User: This site poses a mixed chemical problem. Strands carrying isoleucine, valine, phenylalanine and tyrosine offer greasy surface, but lysines, arginines, aspartates and glutamates are threaded through and around them, so a binder has to bury one kind of surface without stranding the other. The target is a DUF6169 family protein from Dyadobacter, and the binder is a 91-residue minibinder.
Target sequence: MAEIYLYWIDPKTRIYHFHTIHGIEFKIIIVNDRSWFPYNPEFTDVFTFEVSAVPKSRFRDPKIQATITDIVSKRIIVNPEMIITYHCDDADGKARSRNRKFDAWHQLVSQEEIHKYNREVIYQDELFYSSLLIHRDNTRYKRAIEIYYSGDKDVTDKFDLD
Starting design: SREERDALLRKAARSFRLFRRARRDGDLAAALFFHRRFGAYIEAVLRLAEADDRVYARNRRVREAPDEREMRRLLRDAVREYGDPDLTVRV

Folding the sequences together gives this model.
Amino acid sequence: MAEIYLYWIDPKTRIYHFHTIHGIEFKIIIVNDRSWFPYNPEFTDVFTFEVSAVPKSRFRDPKIQATITDIVSKRIIVNPEMIITYHCDDADGKARSRNRKFDAWHQLVSQEEIHKYNREVIYQDELFYSSLLIHRDNTRYKRAIEIYYSGDKDVTDKFDLD
Amino acid sequence: SREERDALLRKAARSFRLFRRARRDGDLAAALFFHRRFGAYIEAVLRLAEADDRVYARNRRVREAPDEREMRRLLRDAVREYGDPDLTVRV
Repeated sequence: MAEIYLYWIDPKTRIYHFHTIHGIEFKIIIVNDRSWFPYNPEFTDVFTFEVSAVPKSRFRDPKIQATITDIVSKRIIVNPEMIITYHCDDADGKARSRNRKFDAWHQLVSQEEIHKYNREVIYQDELFYSSLLIHRDNTRYKRAIEIYYSGDKDVTDKFDLD
Repeated sequence: SREERDALLRKAARSFRLFRRARRDGDLAAALFFHRRFGAYIEAVLRLAEADDRVYARNRRVREAPDEREMRRLLRDAVREYGDPDLTVRV
């Protein structure tokens, strides 16, 4: 059993909380990411997550990654229709390193049940990663992957400037 | 906390600038990536603010914005109410 911190969900905000032994409060915020699926109303369970840590710390603590992995994977295992995306940017030159950390997080979950798909985006010499996590039994599996890789037209049309 | 919201707002602002730039350049993959990140950061900000009942109605309006222009207007209003003077939403 991987060691994790005790976490709880604030029922009003639905934010996950845990405190580390170093006194850092982590908040994991799982939000709707429907911009990937704007014209596909059958996809109501597409989400991404953001991590907030206060105070800022550089302590290495493997229980943090294990705790976040437990939070995210349990959302998908409990609801196989849920799709979770993750985004890494290269603002600090560390997008590739962060994507490798996310790949390592995926190794801590049941890889047979939760599949990971990746996209790379290169813009002005910066590399950005996107990942999609989807349950093998998602009833819309094939369609979700198709939209994930080809849905650019729908988004671009919606945000055309006039 | 205010610090947490300000950090997410800065990320949203950067993502929105990159989205506009990528769309102008015709780089559809980059534009999609940055737009999704902008949306995710904004939703996270709204979630952190929901416990503050005084701004609940405004946050709902941001989520329901029909287009980019209205979203930018509502975002500027929300940032002005909660933002650090140094936080800039440059869209």
How does the starting design meet that surface, and what do your answers rest on?

Model: Helices 1 and 2 of the binder do nearly all the work. On helix 2, the binder's Phe33 and Phe34 lie against the target's Phe128, with Tyr123, Val121 and Tyr129 close by. Further along, the binder's Ala44 and Arg47 reach the strand residues around Ile29. On helix 1, the binder's Glu4 pairs with the target's Lys27. All structures and outcomes here are computed, not measured: each predicted change in binding reflects how a structure prediction model rates that variant's interface.

User: Take F19N, F33E and Y41N together, the first on helix 1 and the others on helix 2. Which way does predicted binding move?

Model: Binding is predicted to deteriorate, so the starting design remains the best design so far. Before the edits, the binder's Phe19 rests against the target's Phe159, Phe33 covers Val121, Phe128, Tyr129 and Ser130, and Tyr41 touches Glu50. Afterwards the model finds no reliable placement, so no new contacts can be read. A likely reason is that polar or charged side chains suit greasy surface poorly, but the three edits can't be separated.

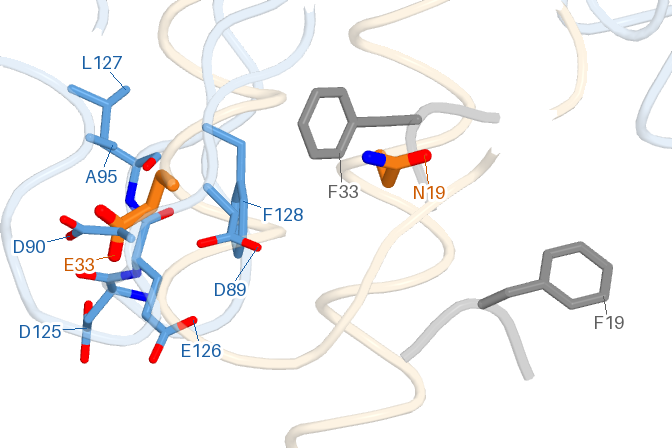
Binder edits F33E and F19N near the target's Asp89, Glu126 and Phe128, with old side chains gray, new ones orange, target residues blue, and the variant laid onto the earlier design's pose. Dashes in these pictures mark polar contacts in a single prediction; the discussion ignores those that don't recur across predictions.

User: Next, H35F, R37I and R47E, all on helix 2. Evaluate their effect on the predicted affinity.

Model: No discernible effect on affinity is predicted, and the starting design stays the best design so far. Phe35 keeps the histidine's contact with the target's Phe159 and adds Val155. Ile37 still touches His87, as Arg37 did. Arg47 had hydrogen-bonded to the backbone of Thr13 and Ile30 while sitting near the like-charged Arg14; Glu47 gives up those bonds but forms a salt bridge with Arg14. That exchange may help explain the level result, though the edits came together.

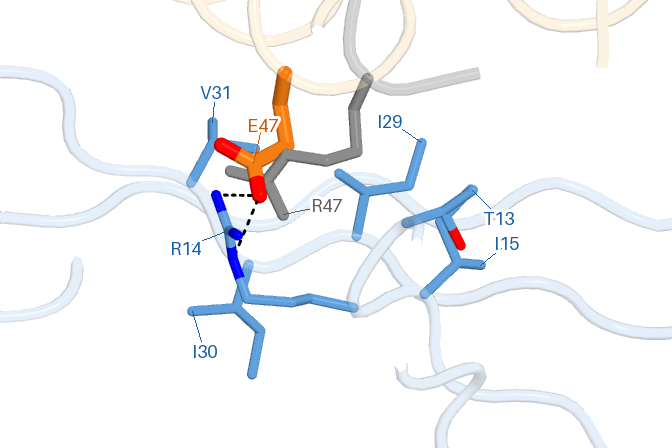
Binder edit R47E beside the target's Thr13, Arg14, Ile15, Ile29, Ile30 and Val31.

User: What's the effect of F34H, alone on helix 2, on predicted binding?

Model: Negative, by the model's reckoning. The best design so far is unchanged. Phe34 sits against the target's Tyr123 and Phe128, two aromatic residues. With histidine there, the model can't place the binder with confidence, so the replacement contacts are unknown. Histidine is also aromatic, but it is smaller and more polar, which probably makes it a weaker partner for this pair.

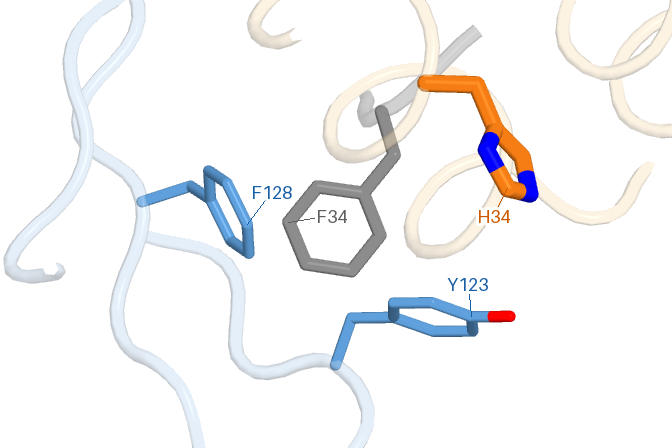
Binder edit F34H facing the target's Tyr123 and Phe128.

User: And F34E, at the same position? Predict the outcome for complex formation.

Model: Complex formation is predicted to be disfavoured, and the best design so far is still the starting one. The phenylalanine's contacts with the target's Tyr123 and Phe128 are again what is at stake, and again no dependable pose emerges. Glutamate brings a negative charge to a largely nonpolar, aromatic patch, a plausible reason for the loss.

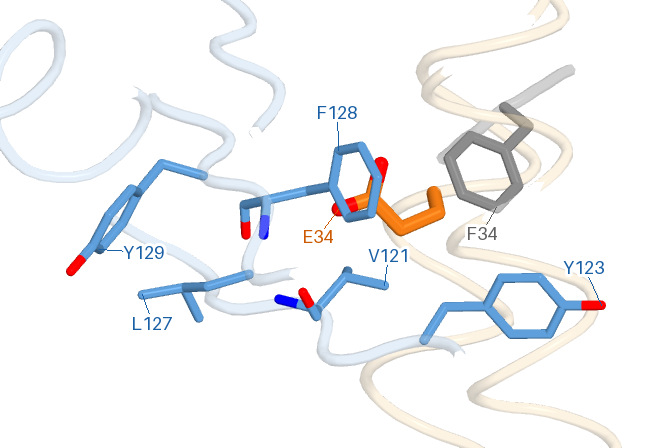
Binder edit F34E near the target's Val121, Tyr123, Leu127, Phe128 and Tyr129, with the variant laid onto the earlier design's pose.

User: Now R37Q, A40V and Y41L together on helix 2. What direction does predicted binding take?

Model: Binding is predicted to improve by a large margin, and all three edits carry forward into the best design so far. Gln37 trades the arginine's contact with the target's His87 for a hydrogen bond to Asp89. Val40 rests against Thr48 and Glu50, where Ala40 made only slight contact. Leu41 still touches Glu50, as Tyr41 did. The pose also shifts, and the binder's unedited Arg36 gains contacts with Ser35 and His87. Valine's larger nonpolar surface may contribute, but the gain belongs to the trio, not to any one edit.

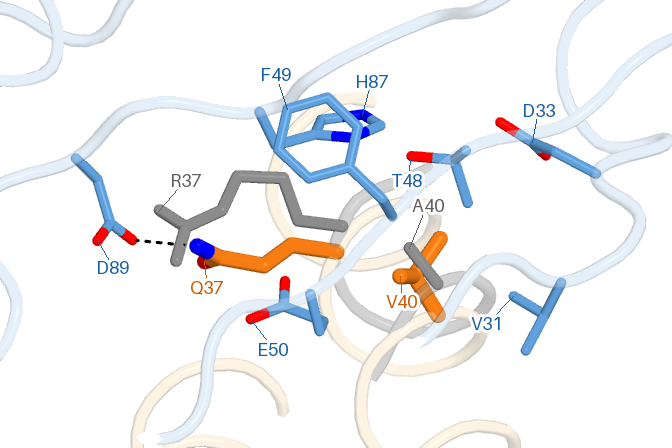
Binder edits A40V and R37Q near the target's Val31, Thr48, Glu50, His87 and Asp89.

User: On helix 1, evaluate R23L for its effect on the predicted affinity.

Model: No discernible effect on affinity is predicted, so the variant isn't carried forward. In the best design so far, Arg23 lies against the target's Leu161. Leu23 loses that contact and only grazes Phe159. The binder's Leu28 picks up Thr156, which may offset some of the loss. This edge of the interface appears tolerant of the change.

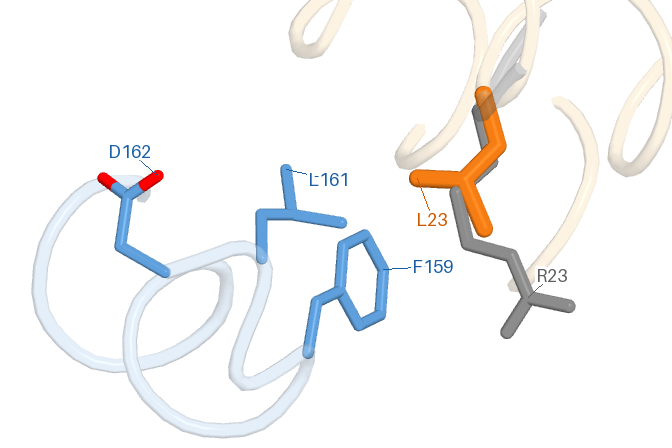
Binder edit R23L near the target's Phe159, Leu161 and Asp162.

User: R36Q on helix 2, with G83F and P85V in a loop: what's their effect on predicted binding?

Model: Negative, as modelled. The best design so far holds. Its Arg36 forms a salt bridge with the target's Asp152, hydrogen-bonds to the backbone of Ser35, and touches Trp36 and His87. Gln36 keeps Ser35 and His87 in contact and hydrogen-bonds to His87, but a neutral side chain can't replace the salt bridge. That may matter, yet the pose shifts too. Neither loop residue has a steady target contact before or after, and their share of the result can't be isolated.

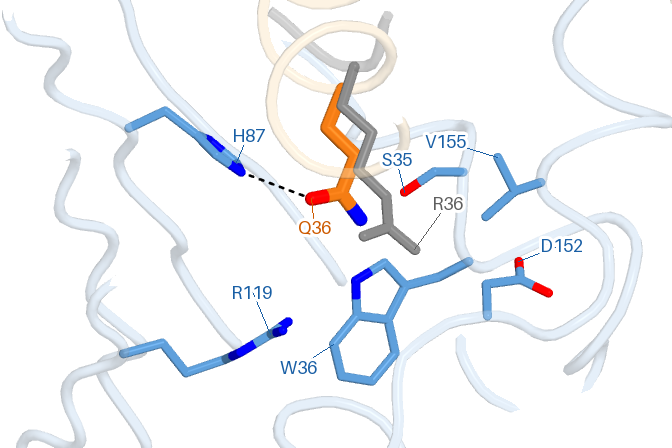
Binder edit R36Q near the target's Ser35, Trp36, His87, Arg119, Asp152 and Val155.

User: For R47Q alone on helix 2, predict the outcome for complex formation.

Model: Complex formation is predicted to be strongly disfavoured, and the best design so far stays put. Arg47 hydrogen-bonds to the backbone of the target's Thr13 and Ile30 and lies against Ile29. With glutamine, the model reaches no trustworthy pose. Glutamine is shorter and uncharged, so it may be unable to hold this spot. The earlier R47E variant, level in a different background, could instead pair with the target's Arg14, an option closed to a neutral side chain.

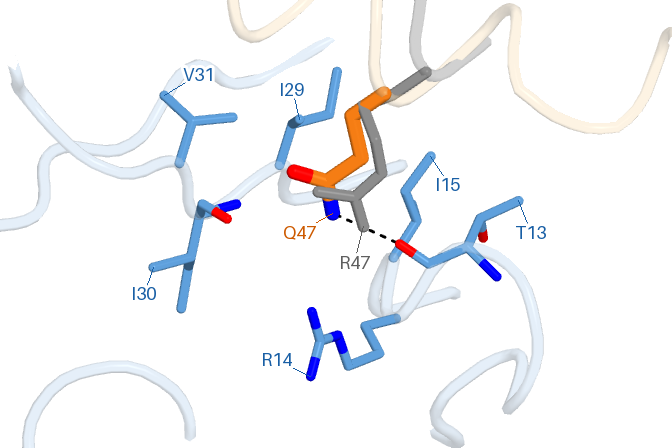
Binder edit R47Q beside the target's Thr13, Arg14, Ile15, Ile29, Ile30 and Val31.

User: F33L swaps one nonpolar side chain for another on helix 2. Which way does predicted binding go?

Model: Binding is predicted to deteriorate sharply, and the edit is left behind. In the best design so far, Phe33 touches the target's His87, Val121, Phe128, Tyr129 and Ser130. Leu33 keeps only Val121 and Phe128. The pose shifts, and Arg36 also loses its contacts with Trp36 and His87. Leucine is smaller and not aromatic, so it probably can't cover the same surface.

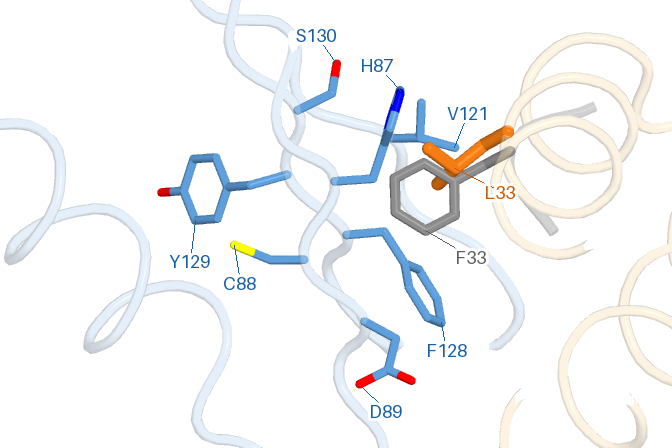
Binder edit F33L near the target's His87, Val121, Phe128, Tyr129 and Ser130.

User: Evaluate R36Q and A44R on helix 2, combined with P85K in the loop, for predicted affinity.

Model: Affinity is predicted to decrease greatly, so the best design so far is unchanged. Gln36 loses the arginine's salt bridge with the target's Asp152, keeping Trp36 and gaining a hydrogen bond to Arg119. Arg44 forms a salt bridge with Glu50 and a hydrogen bond to Thr48, but gives up alanine's contact with Ile29. Position 85 has no steady target contact either way. The pose moves, and the binder's Glu4 loses its salt bridge with Lys27. New polar contacts evidently don't make up for the losses, though no single edit can be blamed.

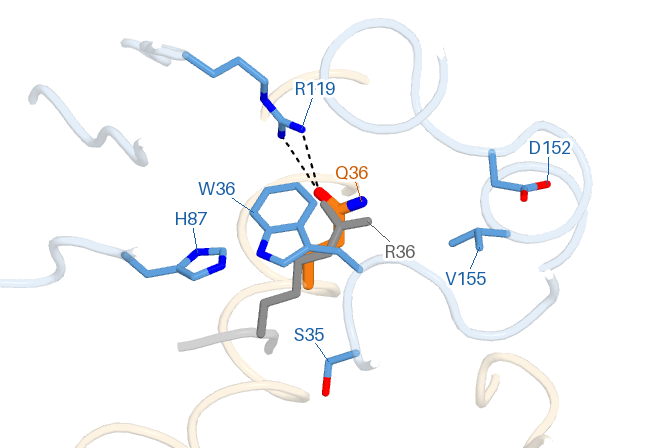
Binder edit R36Q near the target's Ser35, Trp36, His87, Arg119, Asp152 and Val155.

User: What's the effect of Y82F, on helix 3, on predicted binding?

Model: Neutral, according to the model, and the edit is not kept. Neither Tyr82 nor Phe82 has a steady contact with the target, so the best design so far loses nothing visible at the interface. Removing a hydroxyl group this far from the target would be expected to matter little.

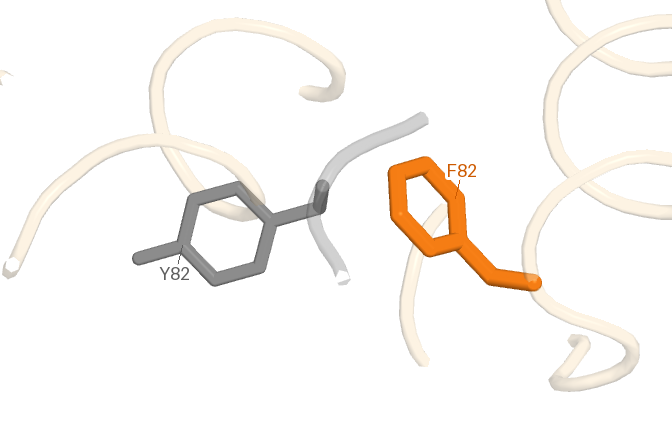
Binder edit Y82F, with the old binder laid onto the new pose and no target residue close enough to be drawn.

User: K11R on helix 1, L32R on helix 2 and D77H on helix 3 come as a set. Predict the outcome for complex formation.

Model: Complex formation is predicted to be favoured, a plain gain, and all three edits join the best design so far. Arg11 forms salt bridges with the target's Glu50 and Asp89, where Lys11 made little contact. Arg32 pairs with Asp152 and still touches Val155, though it sits close to the like-charged Arg119. Residue 77 has no steady target contact before or after. Opposite charges meeting at positions 11 and 32 are the likeliest reason, but the set was not split.

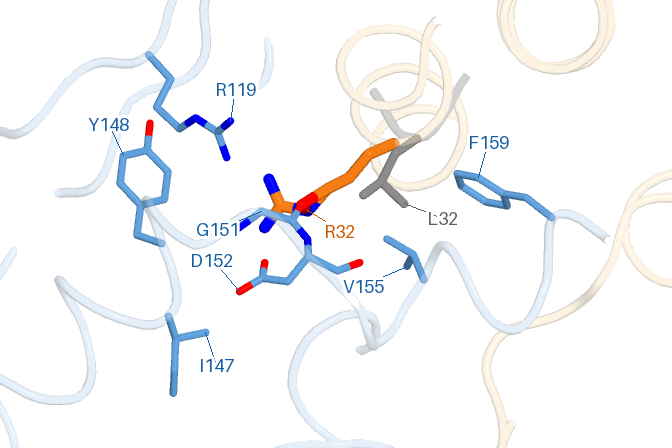
Binder edit L32R near the target's Arg119, Gly151, Asp152, Val155 and Phe159.

User: On that design, consider A44F alone on helix 2. What direction does predicted binding take?

Model: Binding is predicted to improve, and A44F is carried into the best design so far. Ala44 touches only the target's Ile29 and Glu50. Phe44 reaches Lys27, Ile28, Ile29, Glu50, Val51 and Ser52. Elsewhere, Arg14 gives up a salt bridge with Glu126 and Leu18 leaves Tyr123, yet the prediction still rises. The larger nonpolar side chain probably buries more of the strand surface, and here the edit stands alone, so the gain is its own.

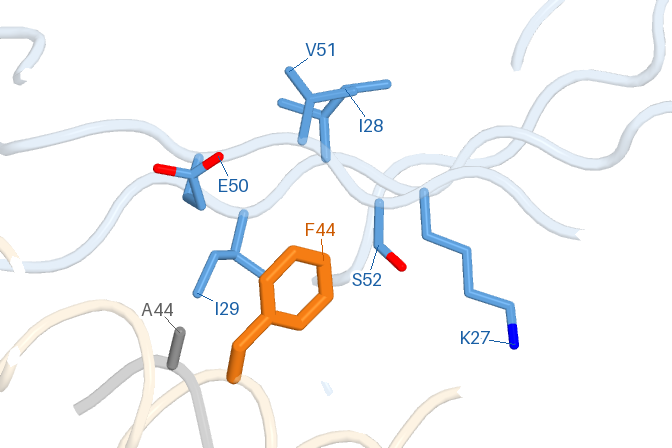
Binder edit A44F against the target's Lys27, Ile28, Ile29, Glu50, Val51 and Ser52.

User: Evaluate R32G, Q37I and F44R, all on helix 2, for predicted affinity.

Model: Affinity is predicted to decrease greatly, and none of the three is kept. Gly32 has no side chain to match the arginine's salt bridge with the target's Asp152 or its hydrogen bonds to the backbone of Ile147 and Tyr148. Ile37 keeps His87 but loses hydrogen bonds to the backbone of His87 and Cys88. Arg44 pairs with Glu50 but gives up most of the phenylalanine's strand contacts. The pose shifts, and Glu4 loses Lys27. Lost charge pairing and lost nonpolar cover both plausibly contribute, in unknown proportion.

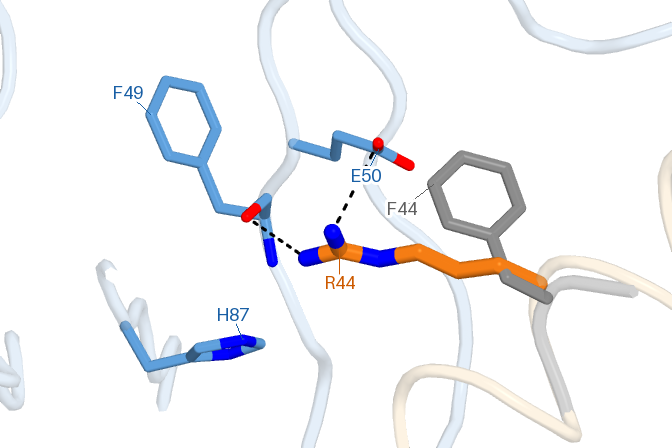
Binder edit F44R near the target's Phe49, Glu50 and His87, with the old binder laid onto the new pose.

User: What's the effect of Q37E, alone, on predicted binding?

Model: Neutral, in the model's view, so the best design so far keeps Gln37. The glutamine's hydrogen bonds to the backbone of the target's His87 and Cys88 disappear, and Glu37 sits near the like-charged Asp89. Nearby, the binder's Arg14 switches its salt bridge from Asp90 to Asp89, while Arg11 loses its own with Asp89. The contacts alone don't explain why these changes balance out.

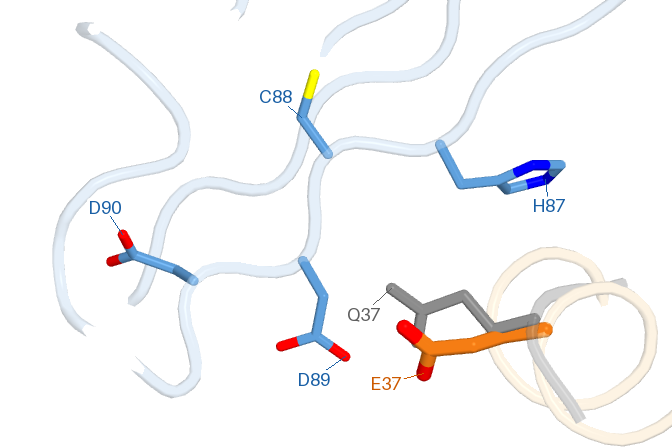
Binder edit Q37E near the target's His87, Cys88, Asp89 and Asp90.

User: Which design is the overall best, then?

Model: It is the one carrying K11R, L32R, R37Q, A40V, Y41L, A44F and D77H, and it is predicted to bind far better than the starting design. Whether it really binds is unknown.
Final design: SREERDALLRRAARSFRLFRRARRDGDLAAARFFHRQFGVLIEFVLRLAEADDRVYARNRRVREAPDEREMRRLLRHAVREYGDPDLTVRV

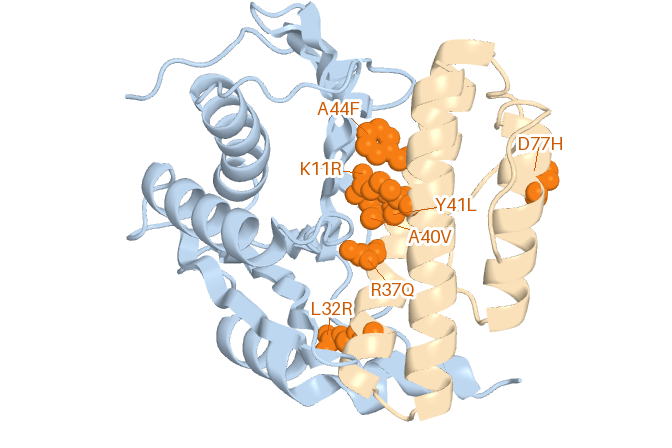
The whole final complex, with the target pale blue, the binder pale orange, and side chains that differ from the start shown as orange spheres.

User: What does this target want from a binder?

Model: The predictions favor broad nonpolar cover on helix 2, framed by well-placed charges. Positions 33 and 34 need phenylalanine against the target's Phe128 and its neighbours: leucine at 33 falls far short, and histidine or glutamate at 34 also loses. Position 44 favors phenylalanine over alanine on the strands around Ile29; arginine there appears only in losing combinations.

Arginine suits position 47, where glutamine alone does badly; glutamate was level, but only alongside other edits. Arginines at 11 and 32 face the target's acidic Glu50, Asp89 and Asp152, and they arrived together in a winning set. Keeping Arg36 looks prudent, since both variants with glutamine there lose, though never with that edit alone.

Positions 23 and 37 look more forgiving: R23L and Q37E each change little. Valine at 40 and leucine at 41 belong to a strongly favored trio, without proof of their separate worth. Above all, avoid putting polar or charged groups on the aromatic patch, and don't assume that a new salt bridge will repay lost nonpolar contact.